# A helical minibinder against the IS150 InsJ-like helix-turn-helix domain

The target, a bacterial IS150 InsJ-like helix-turn-helix domain protein: MDTKSQRDITRKLKVLNYAVEHRNVAKTCRHFSIARETFYRWKRAYLAKGELGLIDSRPCPENPALRVSKEFEEKIIHLRTTYHFGPLKISWYLKKFLDINVSRTGCYGVLKCTSSDLI

The starting binder, 67 residues long: QNILEIIEDIFESFEEIADILIRMANNGTISDIEGMRFMDPVDDMDDEAEDFQDEVYEEIERERQNQ

This is the structural model for those sequences.
Amino acid sequence: MDTKSQRDITRKLKVLNYAVEHRNVAKTCRHFSIARETFYRWKRAYLAKGELGLIDSRPCPENPALRVSKEFEEKIIHLRTTYHFGPLKISWYLKKFLDINVSRTGCYGVLKCTSSDLI
Amino acid sequence: QNILEIIEDIFESFEEIADILIRMANNGTISDIEGMRFMDPVDDMDDEAEDFQDEVYEEIERERQNQ
Repeated sequence: MDTKSQRDITRKLKVLNYAVEHRNVAKTCRHFSIARETFYRWKRAYLAKGELGLIDSRPCPENPALRVSKEFEEKIIHLRTTYHFGPLKISWYLKKFLDINVSRTGCYGVLKCTSSDLI
Repeated sequence: QNILEIIEDIFESFEEIADILIRMANNGTISDIEGMRFMDPVDDMDDEAEDFQDEVYEEIERERQNQ
């Protein structure tokens, strides 16, 4: 297990342990500035896979169609954070309104690789 | 055919539905607003399929540990 994965585990365990200690998920999310959906995603992953479930770096897909320019990455993140679209609807929106062709898998990869808090 | 292949077929079907909605909005069969609304349930099903896929990978990993 590499050092980056270890730091991700430690950071997320700190959040989960805080919620157990204070018995208050809403307080925890405000304290660490994370969405409640993110907290419960981490909790479910931990209960299912232990510390391995808390690693941000699921391998980024090796498929070249998943490589996305930084300009498109910013748009994907904006749609996710502002409108809470899932990756399929983000892909649809980009194609329909902006004439940008990024697959569902490409959008998913950006959300996974750029910020674990978003997926 | 195994369950992971079936799940990938399901994701492909959702992508096909999205493509059809693009074509319908572009040719005027539906409005752009209708297209955005029709995508809502497809996006929800895609999220649920992603969660199910995660559960399947977790079960496969548990079975490997119990060999």

The binder lays two helices across the target's Leu88, Trp92, Tyr93 and Phe97, a hydrophobic patch flanked by the basic Lys89, Lys95, Lys96 and Arg104. Every structure here is computed, and each effect on binding reflects how a prediction model rates the interface, with nothing measured. All swaps are in the binder, and each mutant is built from and compared with the incumbent, the best design so far.

## The target's basic rim

Alanine 25 to tryptophan scores far below the starting design. The binder's small Ala25 rests against the target's Lys96 on helix 1, and the mutant has no reliable docking geometry. An indole is probably too bulky for this spot.

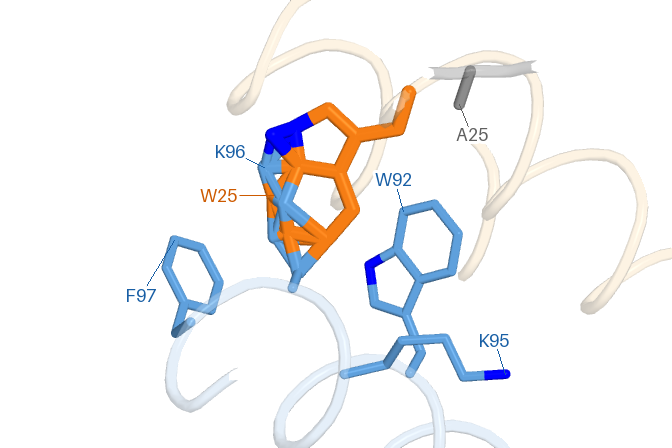
Alanine 25 to tryptophan near the target's Trp92, Lys95, Lys96 and Phe97, with the old side chain gray, the new one orange and target residues blue. The close-ups each come from a single predicted structure, whose polar contacts are dashed; only those that persist from model to model count as bonds in the text.

Phenylalanine 14 to glutamate, glutamate 15 to glutamine and glutamate 50 to tyrosine together give a poorer predicted binder. The old residues respectively graze the target's Leu88, lean on its Arg104, and form a salt bridge with Arg104 beside Tyr108. The mutant cannot be placed with confidence, and either the lost bridge or a new charge near Leu88 could be responsible.

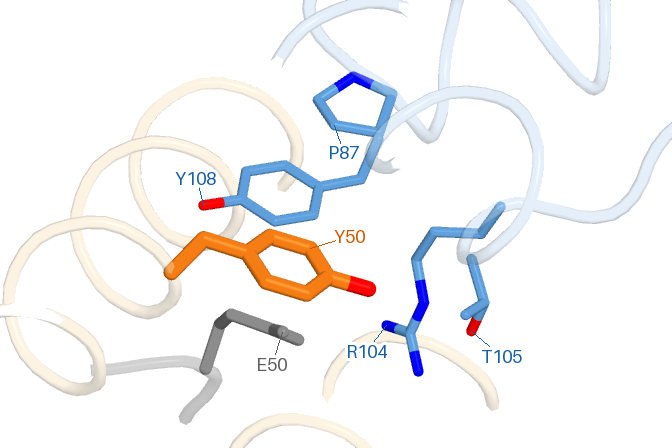
Glutamate 50 to tyrosine, with the target's Pro87, Arg104, Thr105 and Tyr108.

Aspartate 40 to leucine is predicted to be strongly deleterious. The binder's Asp40 pairs with the target's Lys89, which leucine cannot do. Since this swap alone leaves the pose uncertain, the salt bridge looks important.

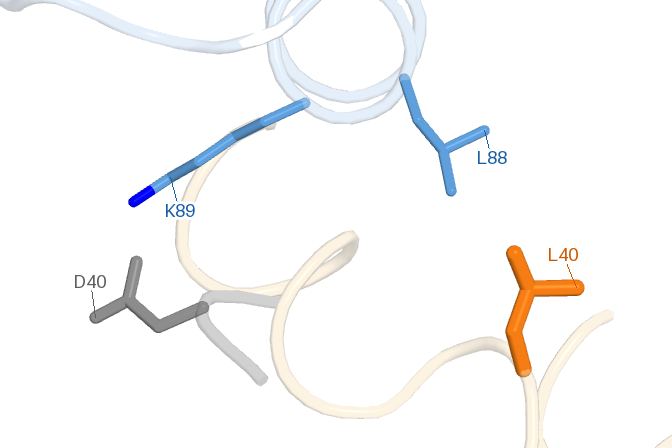
Aspartate 40 to leucine, laid onto the earlier pose beside the target's Leu88 and Lys89.

## Along the two binder helices

A mutant combining glutamate 15 to lysine, aspartate 47 to serine and glutamate 61 to aspartate scores above the starting design and becomes the incumbent. The swapped residues explain little: position 15 leaves the target's Arg104, 47 still brushes its Pro87, and 61 has no stable partner. The gain may come from a shifted pose, in which the binder's Met36 reaches the target's Phe85 and Lys89, and its Asp43 adds a hydrogen bond to the target's Leu88 backbone. The salt bridge from binder Asp19 to target Lys95 is lost.

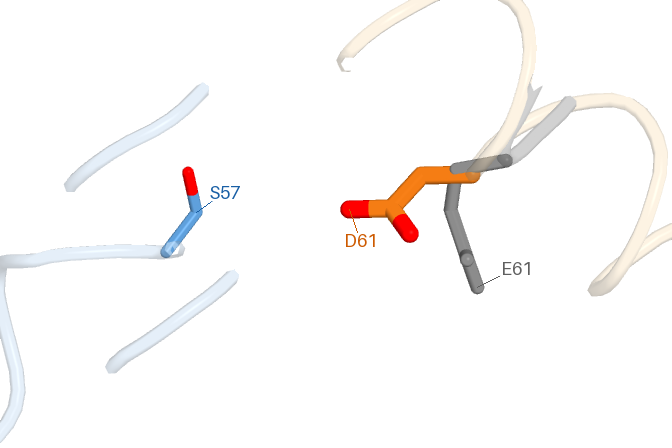
Glutamate 61 to aspartate near the target's Ser57, with the old binder laid onto the new pose.

With phenylalanine 11 to methionine, leucine 21 to alanine and tyrosine 57 to threonine, predicted affinity is much lower. Position 11 goes from lying against the target's Arg104 to skimming it, 21 still meets its Trp92, and 57 loses a faint contact with its Arg58. All three side chains shrink, so thinner packing is a plausible cause.

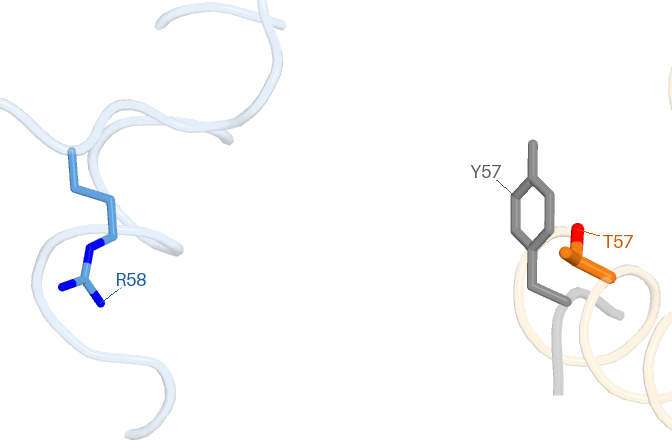
Tyrosine 57 to threonine, with the target's Arg58.

Isoleucine 22 to valine, alanine 25 to serine and valine 42 to isoleucine score below the incumbent. The binder's Ile22 spans the target's Trp92, Lys95 and Lys96, whereas valine reaches only Trp92, and the binder's Leu21 slips off that ring as the pose moves. The new serine hydrogen-bonds to the target's Lys96 and position 42 stays on its Leu88, but these apparently do not compensate.

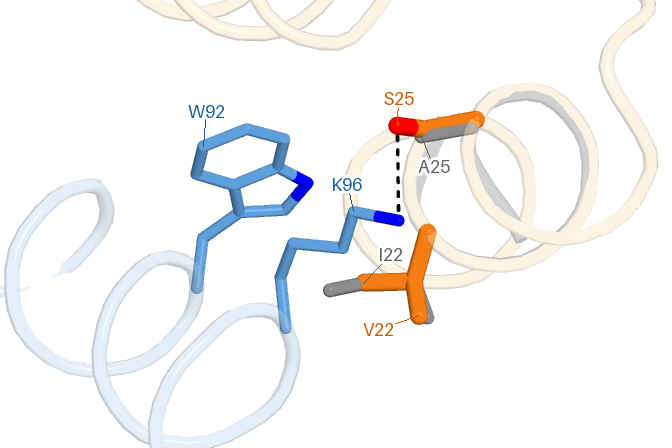
Isoleucine 22 to valine and alanine 25 to serine by the target's Trp92 and Lys96, with the old binder laid onto the new pose.

Asparagine 26 to arginine, aspartate 46 to tryptophan and aspartate 54 to glutamate make a much poorer predicted binder. In the altered pose, position 26 loses its hydrogen bond to the target's Lys96, and 54 loses its light contacts. The tryptophan lies against the target's Arg104 but gives up the aspartate's salt bridge there and its contact with Leu88. Losing two polar partners for the basic rim likely accounts for the drop.

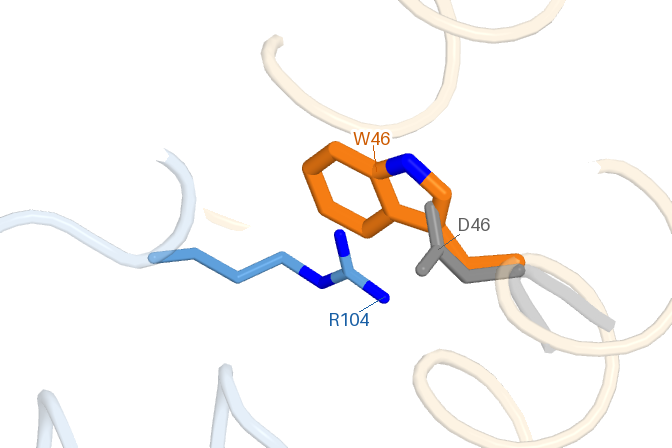
Aspartate 46 to tryptophan at the target's Arg104, with the old binder laid onto the new pose.

## Around the target's Arg104 and Tyr108

The mutant with phenylalanine 14 to tyrosine, aspartate 40 to asparagine and glutamate 50 to lysine falls far below the incumbent in score. No dependable pose emerges. Besides adding a hydroxyl near the target's Leu88, it removes the acids paired with its Lys89 and Arg104, and the new lysine may repel that arginine.

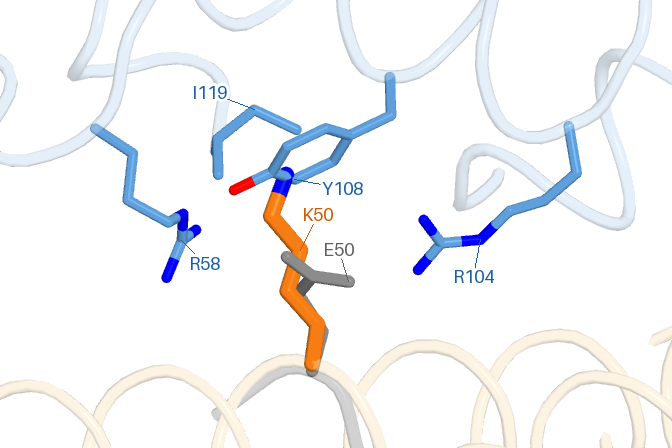
Glutamate 50 to lysine, laid onto the earlier pose among the target's Arg58, Arg104, Tyr108 and Ile119.

Glutamate 50 to glutamine, on its own, is predicted to be beneficial and is carried forward. The pose shifts, and the salt bridge to the target's Arg104 becomes a hydrogen bond. The side chain still lies against the target's Tyr108, though it no longer hydrogen-bonds to it. Charge is thus dispensable here, perhaps because the binder's Asp46 already supplies Arg104 with a counterion.

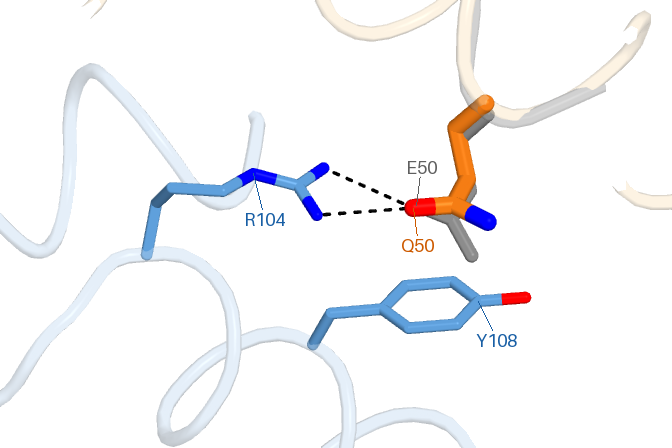
Glutamate 50 to glutamine by the target's Arg104 and Tyr108, with the old binder laid onto the new pose.

Predicted affinity drops sharply with alanine 18 to isoleucine, aspartate 46 to isoleucine and glutamine 50 to aspartate, and the docking becomes uncertain. The binder's Ala18 sits close enough to the target's Trp92 for a backbone hydrogen bond, so a branched residue may crowd it. The other swaps remove the acid at 46 and shorten position 50, both partners of the target's Arg104.

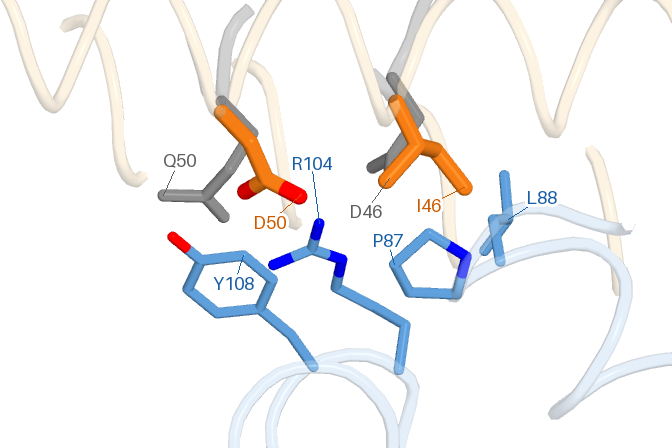
Glutamine 50 to aspartate and aspartate 46 to isoleucine, laid onto the earlier pose with the target's Pro87, Leu88, Arg104 and Tyr108.

## The Trp92 patch and its surroundings

Isoleucine 20 to serine, isoleucine 22 to leucine and aspartate 54 to asparagine yield a better predicted binder, the new incumbent. Their contacts look unchanged: 20 has no steady partner, 22 covers the target's Trp92, Lys95 and Lys96, and 54 hydrogen-bonds to its Tyr108. A shift in pose brings the binder's Ala18 against the target's Leu88, which may help, though no single swap can be credited.

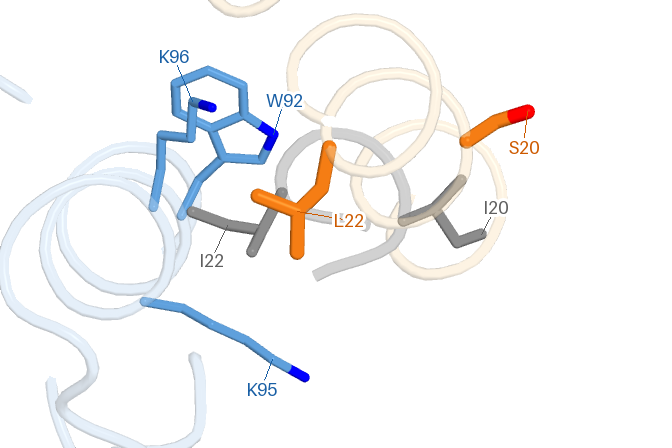
Isoleucine 22 to leucine and isoleucine 20 to serine, with the target's Trp92, Lys95 and Lys96.

Glutamate 5 to aspartate, leucine 21 to isoleucine and aspartate 43 to glutamine are predicted to be roughly neutral together, so the incumbent stays. Position 21 sits more firmly on the target's Trp92, while 5 leaves the edge of its Val25. The glutamine keeps hydrogen bonds to the target's backbone at Leu88 and Lys89 but not Gly86. As the pose moves, binder residues 42, 46 and 54 each lose a contact, so gains and losses may cancel.

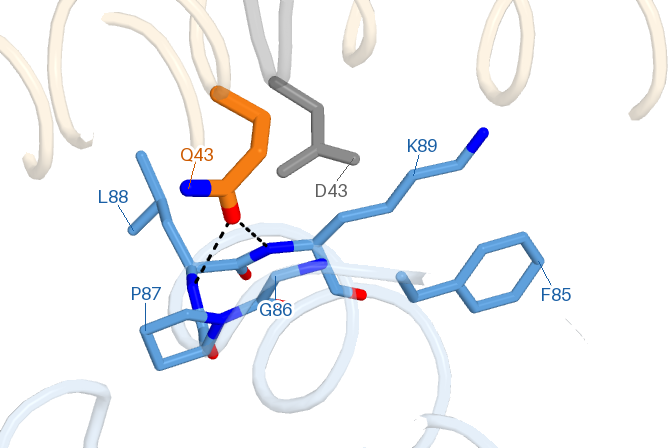
Aspartate 43 to glutamine against the target's Phe85, Gly86, Pro87, Leu88 and Lys89.

Glutamate 5 to lysine, phenylalanine 14 to tyrosine and alanine 25 to proline are predicted to be highly deleterious, with no trustworthy pose. The old residues touch the target only lightly, so contacts explain little. Proline may distort helix 1 beside the target's Trp92 and Lys96.

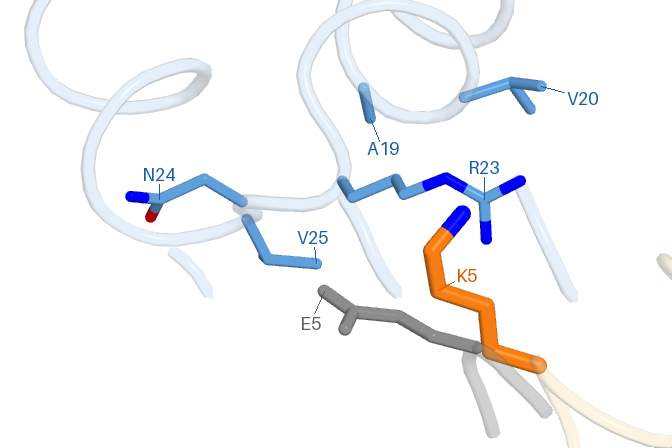
Glutamate 5 to lysine, laid onto the earlier pose near the target's Ala19, Val20, Arg23, Asn24 and Val25.

Aspartate 32 to leucine, methionine 36 to phenylalanine and serine 47 to leucine score far below the incumbent and leave the binder's placement unresolved. Its flexible Met36 nestles among the target's Phe85, Lys89, Trp92, Tyr93 and Phe97, where a rigid ring may not fit. The mutant also removes the acid bridging to the target's Lys96 and adds bulk near its Gly86 and Pro87.

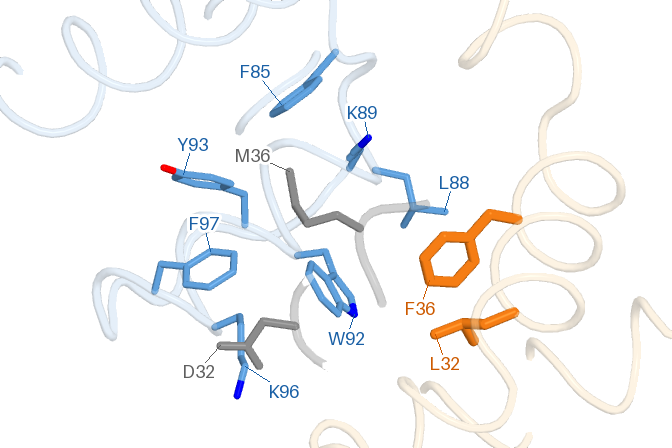
Methionine 36 to phenylalanine and aspartate 32 to leucine, laid onto the earlier pose with the target's Phe85, Leu88, Lys89, Trp92, Tyr93, Lys96 and Phe97.

Leucine 21 to methionine, glutamine 50 to asparagine and tyrosine 57 to arginine give much lower predicted affinity and no settled complex. Position 21 only grazes the target's Trp92 beforehand. Asparagine may be too short to reach the target's Arg104 and Tyr108, and the new arginine puts a like charge where tyrosine lay against its Arg44.

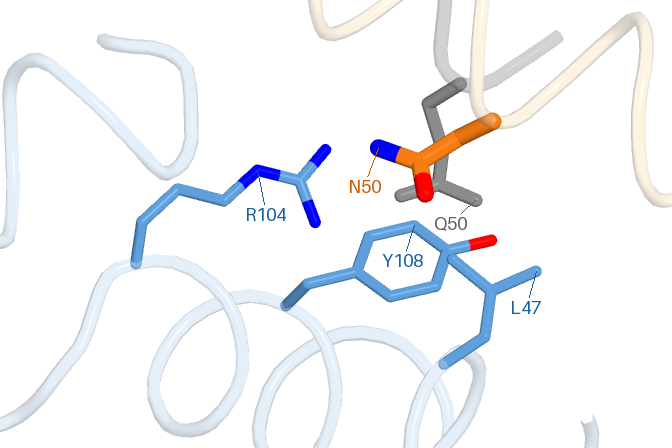
Glutamine 50 to asparagine, laid onto the earlier pose with the target's Leu47, Arg104 and Tyr108.

A far poorer predicted binder results from leucine 22 to aspartate, alanine 25 to tyrosine and glutamine 53 to lysine. Its pose is unreliable. Position 53 merely brushes the target's Leu47, so likelier causes are a charge replacing the leucine on its Trp92 and another large ring at 25.

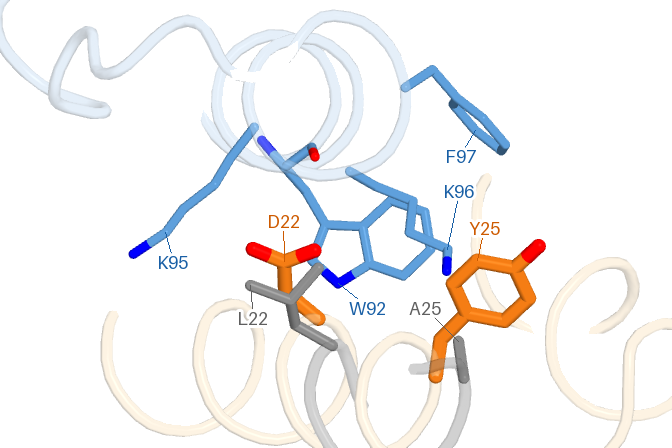
Leucine 22 to aspartate and alanine 25 to tyrosine, laid onto the earlier pose by the target's Trp92, Lys95, Lys96 and Phe97.

Aspartate 43 to proline scores far below the incumbent, without a convincing pose. The binder's Asp43 hydrogen-bonds to the target's backbone at Gly86, Leu88 and Lys89, the way an acid caps the start of a helix. Proline cannot do this and probably kinks helix 2 as well.

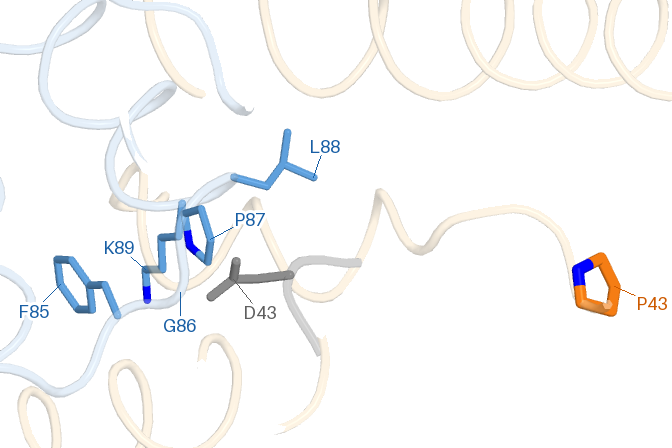
Aspartate 43 to proline, laid onto the earlier pose at the target's Phe85, Gly86, Pro87, Leu88 and Lys89.

## The whole interface

The best design scores far above the start and has a confidently predicted interface. It carries Lys15, Ser20, Leu22, Ser47, Gln50, Asn54 and Asp61.

Its sequence: QNILEIIEDIFESFKEIADSLLRMANNGTISDIEGMRFMDPVDDMDSEAQDFQNEVYEEIDRERQNQ

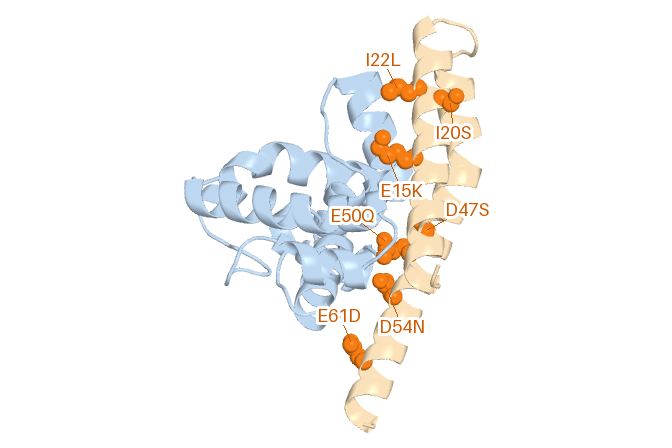
The final complex, with the target pale blue, the binder pale orange and side chains that differ from the start as orange spheres.

The predictions favor aliphatic side chains over the target's Leu88 and Trp92 patch: the binder's Leu22, Met36, Met39 and Val42, with small residues at 18 and 25. Around that core they favor acids at binder positions 32, 40 and 46, facing the target's Lys96, Lys89 and Arg104, and a hydrogen-bond acceptor at 43 for the target's backbone. Of the residues tried at 50, glutamine fares best, lying between the target's Arg104 and Tyr108. At the edges, the model pairs the binder's Glu8 with the target's Lys43, and its Tyr57 and Asp61 with the target's Arg44.

The clearest things to avoid, each tested alone, are tryptophan at 25, leucine in place of the acid at 40 and proline at 43. Combined swaps also argue, less firmly, against shortening 22 or 50, enlarging 18, putting a ring at 36 and setting positive charges opposite the target's basic residues.